# Editing a minibinder against a solute-binding protein

The target is a solute-binding protein family 3/N-terminal domain-containing protein from Pseudomonadota.

Target sequence: MKLSTIIALGFILASTAARAEDPPLKMGVEGAYPPFNAVDAAGKVEGFDVDIGEAICNRLNRTCEWVVVQWDGLIPALQAEKIDVLMSSMTITEERKQQVLFSKPYYFSYGMMIANKGSGLGFSSDGLKGHDVGVQAATTHEHWLRDKFGDAIKLHGYPSSDEMFLDFQNGRLDAVFAEAPAMVPWMEANGGVAAYEQIGPNITDAALGTEIGIAVRKDDTELAGDINAALDEIIADGTFKTAAKKYFSFELRPQ

Starting binder: SKVEKMLKFLEENIGKLTAKQKKVMNNQLKQLEKHGYDENKWIVKYTLMSMILFLKYVLGVEFVD

Here is the predicted structure of the unmutated complex.
Amino acid sequence: MKLSTIIALGFILASTAARAEDPPLKMGVEGAYPPFNAVDAAGKVEGFDVDIGEAICNRLNRTCEWVVVQWDGLIPALQAEKIDVLMSSMTITEERKQQVLFSKPYYFSYGMMIANKGSGLGFSSDGLKGHDVGVQAATTHEHWLRDKFGDAIKLHGYPSSDEMFLDFQNGRLDAVFAEAPAMVPWMEANGGVAAYEQIGPNITDAALGTEIGIAVRKDDTELAGDINAALDEIIADGTFKTAAKKYFSFELRPQ
Amino acid sequence: SKVEKMLKFLEENIGKLTAKQKKVMNNQLKQLEKHGYDENKWIVKYTLMSMILFLKYVLGVEFVD
Repeated sequence: MKLSTIIALGFILASTAARAEDPPLKMGVEGAYPPFNAVDAAGKVEGFDVDIGEAICNRLNRTCEWVVVQWDGLIPALQAEKIDVLMSSMTITEERKQQVLFSKPYYFSYGMMIANKGSGLGFSSDGLKGHDVGVQAATTHEHWLRDKFGDAIKLHGYPSSDEMFLDFQNGRLDAVFAEAPAMVPWMEANGGVAAYEQIGPNITDAALGTEIGIAVRKDDTELAGDINAALDEIIADGTFKTAAKKYFSFELRPQ
Repeated sequence: SKVEKMLKFLEENIGKLTAKQKKVMNNQLKQLEKHGYDENKWIVKYTLMSMILFLKYVLGVEFVD
């Protein structure tokens, strides 16, 4: 037997190992923003963000590994390489673009305030004066409310939308402000227009932001490009629409 | 079913709720009825999740499926 035959066999084994599947993509998610993302009783992540993330991983021929991270820890976790992809319904902003690289938007949103039906609240400093208004902390919504209404309202920041909604239901808040795509399904789950009403108009101010994106590290330009291509495919072939219809009674992508 | 287990769990705990908290639960129950208690619908799953979270928040009780 030639010495080259033994080397060739070893090289074949090394080549086989080198062609093993790529490592999982570590997908960061809050897990407290239904119907976009939530953690079930078994500790498994679920929701629209998870379904879209799984479709993306599938198009990239990668396994998704979901990592639950508190909202205000998501960008730090991405930068520390604890996650590879931030897939958690994050609004694209100029400040955040300085820290991460966003995909193209995968859905669009607007700000929405609700209160209990019959509250008599008005969407103005006078109409909200002295009232308790809830928002998720570390969001453009928190900043927007503070700038818009200032000291006229008692502004309460929550670590998650789930905690905000619990205080609202228990009568500790007079109104809540959040993204309409999360707010409308919450209303539907908790009593609909028989129990709740919108206060004021749909808010599309530039300072709030209306575009929701997927984030990667700033130097991961290839991964961002691959995610954008996967998004284009799942939108074009109806995968996105099918996933969206599972969770929403309205269009996430009106255009 | 999870709906049947939740309704039994609520029955065991309903007497501990305030009148206002009972109103919250009734609004959620109306949504389950509206959707025919169909556990395959996401909205029914979400309503059940909201009920579980609310009972834990106000009473400190854990629902076990």

All structures and binding outcomes here are computed predictions, so experiments might show something different.

## Trial 1

Hypothetically, would V24E with Q28V make the starting binder worse or better at binding?

Prediction: Far worse, so the starting design remains the incumbent. Binder V24 originally rests against target Q169, while binder Q28 hydrogen-bonds to target N190, which valine's side chain cannot do. The variant docks differently, its E24 pairing with target K241 but lying near the like-charged E251.

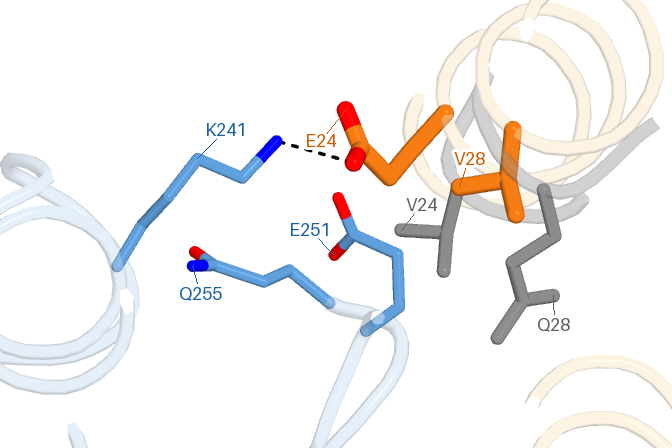
Q28V and V24E near target K241, E251 and Q255, with the old binder overlaid on the new pose (old side chains gray, new orange, target blue). These views use one predicted model apiece and draw its polar contacts as dashes; the text goes by what most predictions agree on, which may be fewer bonds.

## Trial 2

Is it true that K20R, Q31A and W42Q would leave binding unaffected?

Prediction: No, modelled binding drops sharply. In the incumbent, Q31 hydrogen-bonds to the target's E188 backbone, and W42 lies against target P35, E46 and Y247. Shrinking both side chains may remove too much contact surface, and the variant cannot be placed reliably.

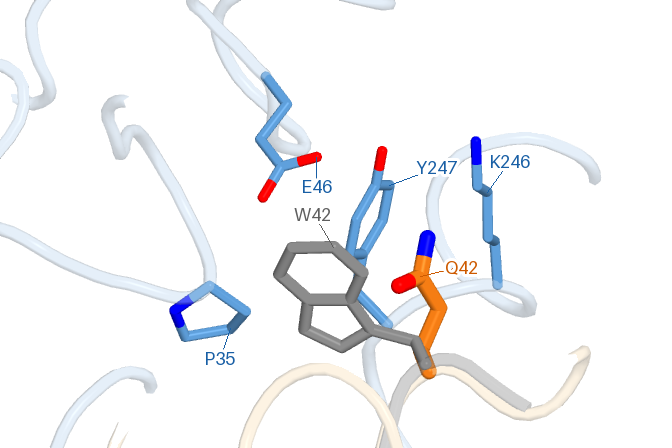
W42Q overlaid on the incumbent's pose, near target P35, E46 and Y247.

## Trial 3

Do K20Q, W42V and Y57I leave the binder's affinity intact?

Prediction: No, expected affinity falls steeply. Besides W42, the binder gives up Y57, which touches target L166 and hydrogen-bonds to target D167 and R172. Isoleucine's side chain cannot supply those bonds, perhaps one reason no dependable pose emerges.

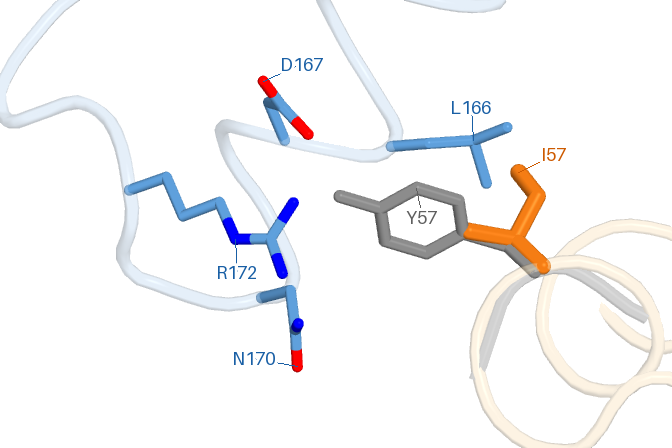
Y57I overlaid on the incumbent's pose, near target L166, D167 and R172.

## Trial 4

Is it correct to say that the V24L, N27Q variant outperforms the incumbent?

Prediction: Incorrect; its computed binding is far weaker. Binder V24 contacts target Q169, and binder N27 only grazes target N190, G191 and A195. Each edit adds just one carbon, yet the pose becomes uncertain. The contacts do not explain so large a loss.

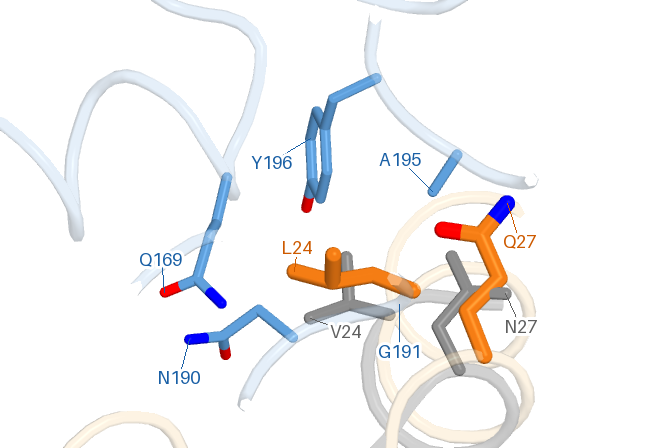
V24L and N27Q overlaid on the incumbent's pose, near target Q169, N190 and G191.

## Trial 5

Do W42K, I43H and T47W reduce the binder's affinity?

Prediction: Yes, they greatly reduce predicted affinity. The incumbent's I43 sits against target E188 and A189, and its T47 hydrogen-bonds to the A189 backbone, where tryptophan may be too bulky. The variant relocates, with K42 pairing with target D147, and H43 and W47 bonding to target E95.

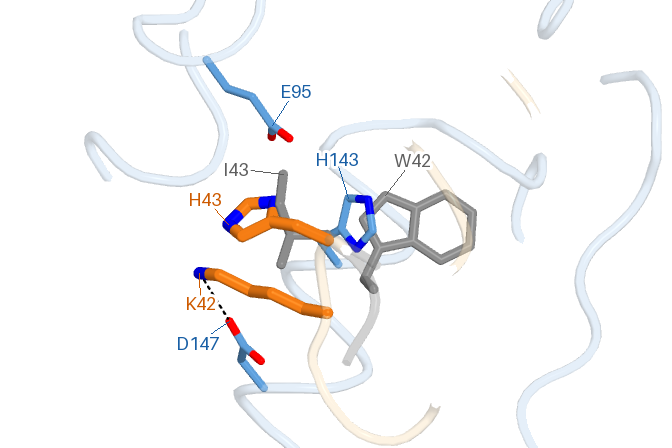
W42K and I43H near target E95, H143 and D147, with the old binder overlaid on the new pose.

## Trial 6

Hypothetically, would N27T with I43S make binding worse or better?

Prediction: Much worse. Binder N27 is peripheral, but I43 covers target E188 and A189. Small, polar serine probably cannot replace that nonpolar surface, although the uncertain pose and paired edits leave the cause open.

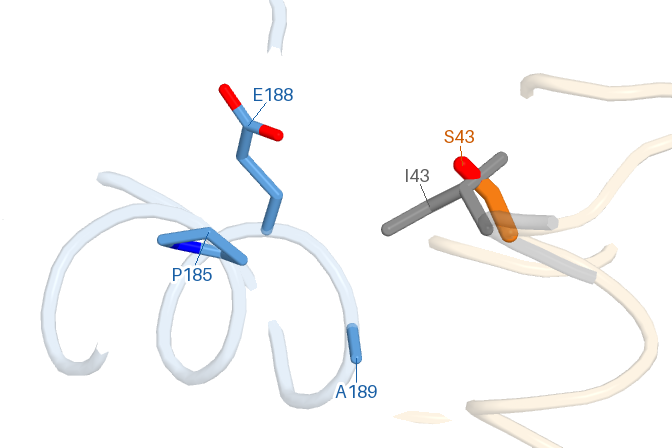
I43S overlaid on the incumbent's pose, near target P185, E188 and A189.

## Trial 7

Is it true that Q31K with L53Y would leave binding unaffected?

Prediction: No, expected binding is much weaker. Binder Q31 originally bonds to the target's E188 backbone, and L53 brushes target D162 and L166. The variant settles elsewhere, with K31 forming a salt bridge to target E95 and Y53 hydrogen-bonding to target Q70 and D72. These contacts apparently cannot replace the original interface.

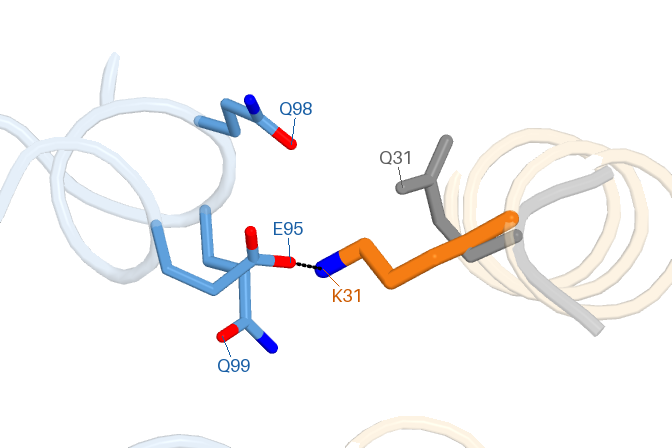
Q31K near target E95, Q98 and Q99, with the old binder overlaid on the new pose.

## Trial 8

Do I43M and Y46M leave affinity intact?

Prediction: No, modelled affinity drops heavily. Binder Y46 fits against a nonpolar patch of target P34, P185, W186 and A189, with binder I43 alongside. Methionine is also nonpolar, but the variant finds no convincing pose, suggesting that side-chain shape matters here.

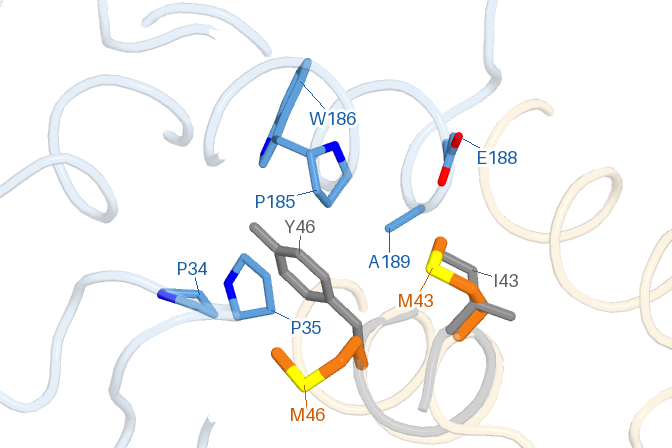
Y46M and I43M overlaid on the incumbent's pose, near target P34, P185, W186 and A189.

## Trial 9

Is it correct to say that the K20R, H35R variant outperforms the incumbent?

Prediction: Correct; it is expected to bind better and becomes the incumbent. Neither original residue holds a steady contact. Now R20 lies against target N170 and G171, and R35 hydrogen-bonds to the target's E188 backbone. Binder Q31 also gains a bond to the target's G191 backbone, while binder M49 leaves target P34 and A38. Arginine's reach plausibly helps, though neither edit is tested alone.

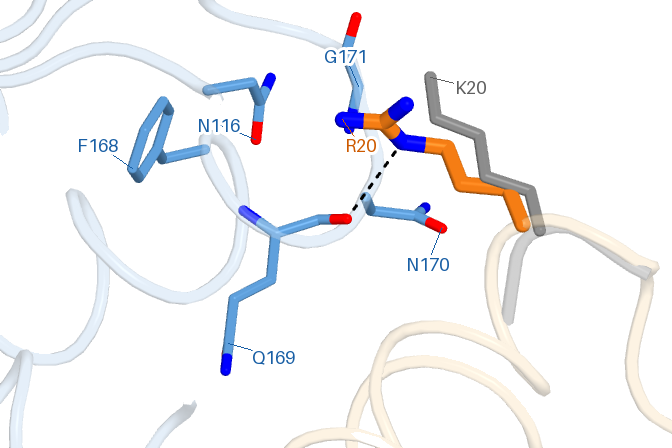
K20R near target Q169, N170 and G171.

## Trial 10

Do R20L, Q28Y and Q31F reduce the binder's affinity?

Prediction: Yes, computed affinity is far lower. The edits remove the new R20 and two glutamines that hydrogen-bond to target N190 and the G191 backbone. Less polar replacements may suit this surface poorly, but their placement is unresolved.

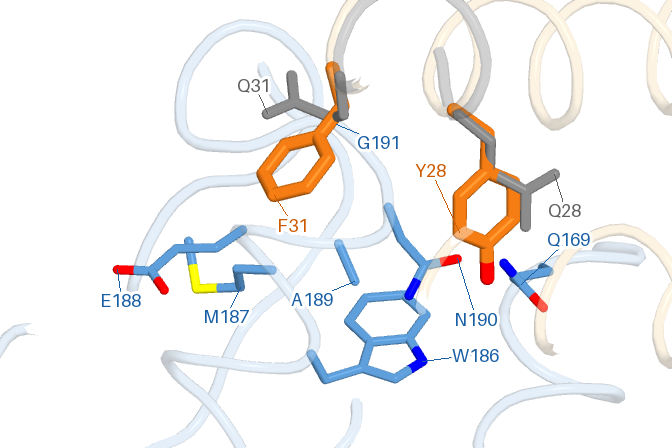
Q31F and Q28Y overlaid on the incumbent's pose, near target E188, N190 and G191.

## Trial 11

Hypothetically, would N27D, F54Y and Y57F make binding worse or better?

Prediction: Far worse. Y57F removes the hydroxyl available to bond with target D167, F54Y adds one near target L166, Q169 and N170, and N27D brings negative charge toward an acidic site. Any of these could contribute, and no reliable pose distinguishes them.

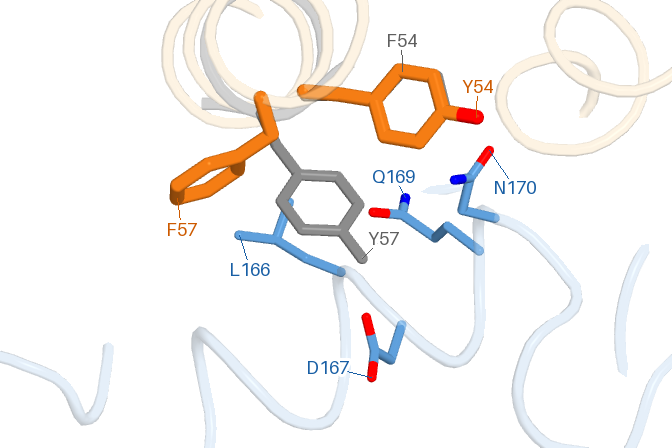
Y57F and F54Y overlaid on the incumbent's pose, near target L166, D167 and N170.

## Trial 12

Is it true that Q31A with W42E would leave binding unaffected?

Prediction: No, predicted binding falls sharply. Alanine lacks binder Q31's reach toward target E188, A189 and G191. W42E replaces a broad ring with a negative charge that might repel target E46, though the new arrangement is uncertain.

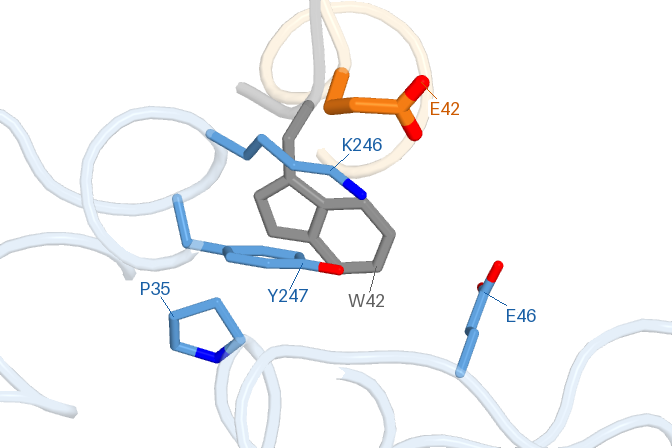
W42E overlaid on the incumbent's pose, near target P35, E46 and Y247.

## Trial 13

Do Y46T and F54I leave affinity intact?

Prediction: No, expected affinity drops greatly. The binder loses one ring against target P185 and W186 and another against target L166, Q169 and N170. The smaller, branched replacements probably cover these patches poorly, and no clear docking position emerges.

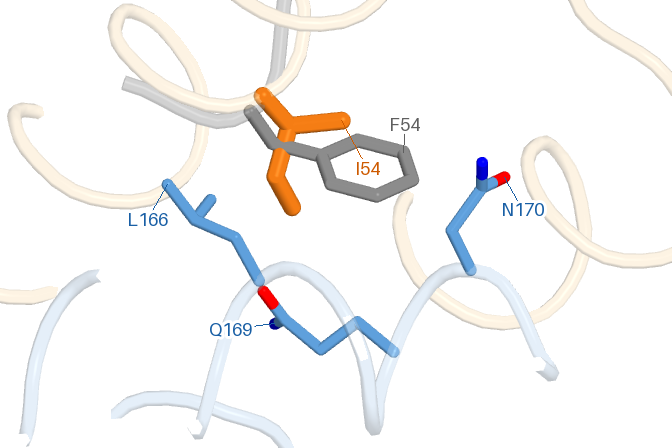
F54I overlaid on the incumbent's pose, near target L166, Q169 and N170.

## Trial 14

Is it correct to say that the Q31Y, M49R, V58Y variant outperforms the incumbent?

Prediction: Correct; modelled binding improves, and all three edits carry forward. Binder Y31 lies along target E188 through G191, hydrogen-bonding to the backbone at E188 instead of G191.

Binder M49 and V58 hardly reach the target. In their place, R49 contacts target P34 and A38 and forms a salt bridge with D162, while Y58 covers target L166 and N170 and hydrogen-bonds to D167 and the L166 backbone. Combining packing with polar bonds probably helps, but each edit's share is unknown.

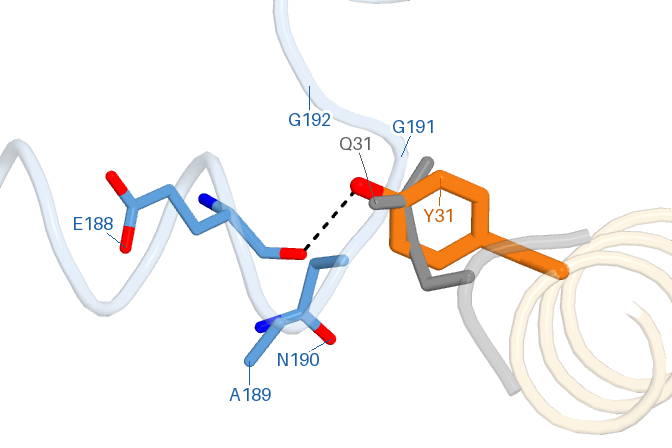
Q31Y near target E188, A189, N190 and G191.

## Trial 15

Do W42E and Y58F reduce the binder's affinity?

Prediction: Yes, predicted affinity is much lower. The binder loses its tryptophan against target P35, E46 and Y247, along with the hydroxyl facing target D167. Lost packing, lost bonding and charge repulsion could all contribute, but the pose is too uncertain to tell.

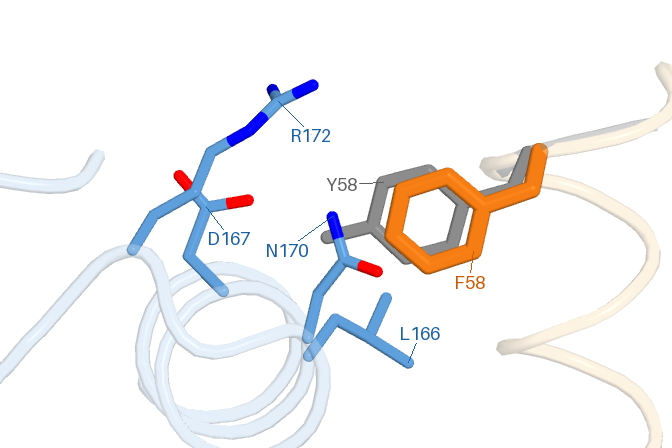
Y58F overlaid on the incumbent's pose, near target L166, D167 and N170.

## Trial 16

Hypothetically, would Q28T with R49L make binding worse or better?

Prediction: Much worse. The binder's shorter T28 merely skims target N190, losing the hydrogen bond. Its L49 still touches target P34 but loses A38 and the D162 salt bridge. Because the binder stays at the same site, these missing contacts are a likely cause.

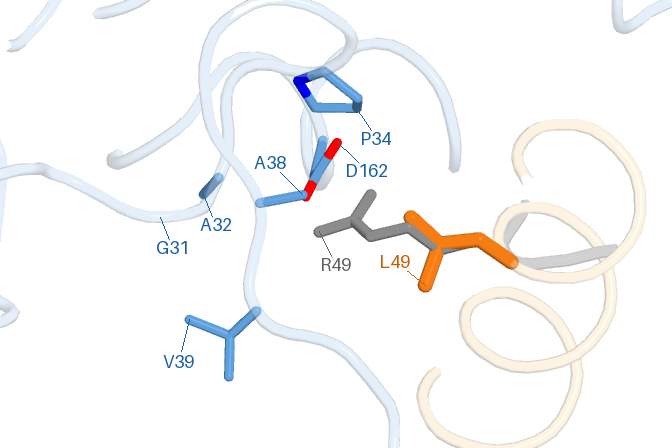
R49L near target P34, A38 and D162.

## Trial 17

Is it true that F54Q with Y58F would leave binding unaffected?

Prediction: No, computed binding drops, and the incumbent stays. Binder Q54 keeps contact with target L166 and adds a hydrogen bond to Q169, but binder F58 retains only its contact with target N170. Although binder Y57 regains a bond to target D167, the gains apparently do not offset the lost ring and hydroxyl.

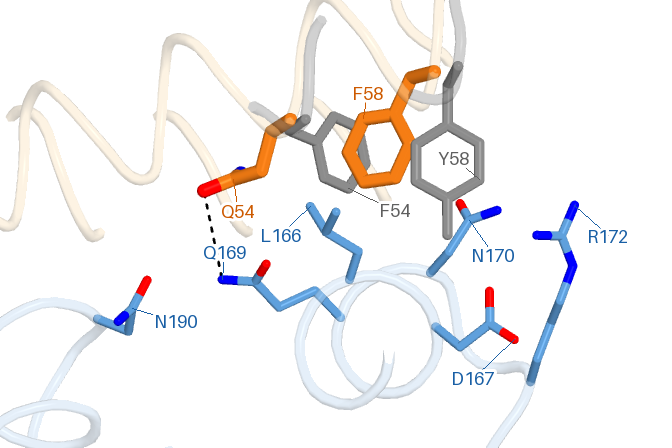
F54Q and Y58F near target L166, D167, Q169 and N170.

## The final design

The best design comes from trial 14 and carries K20R, Q31Y, H35R, M49R and V58Y. It is predicted to bind far better than the start, with a confidently modelled interface.

Final binder: SKVEKMLKFLEENIGKLTARQKKVMNNQLKYLEKRGYDENKWIVKYTLRSMILFLKYYLGVEFVD

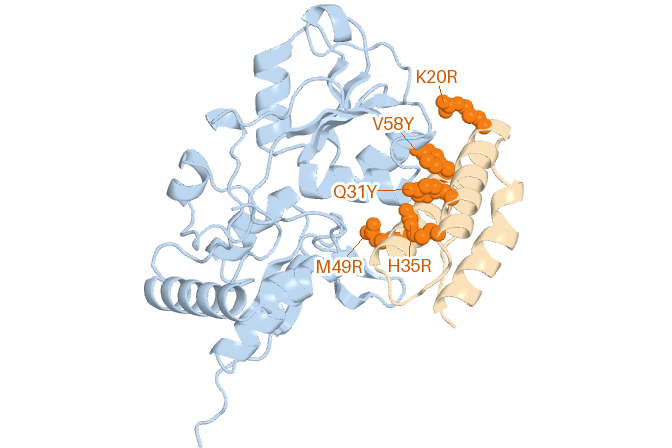
The final complex, with the target pale blue, the binder pale orange and side chains that differ from the start as orange spheres.

## What this target wants

On the binder's third helix, the predictions favor broad nonpolar contacts: W42 against target P35 and Y247, I43 and Y46 around target A189, and F54 and Y57 against target L166. They also favor partners for the target's acids, with binder R49 reaching D162 and binder Y58 reaching D167.

On the second helix, they favor long hydrogen-bonding side chains: R20 and Q21 toward target N170, Q28 toward target N190, and Y31 and R35 toward the target's E188 backbone.

The predictions disfavor replacing the rings at binder positions 42, 46 and 54, shortening Q28, or removing R49's charge or Y58's hydroxyl. Every trial combines edits, so each single-position preference remains an inference.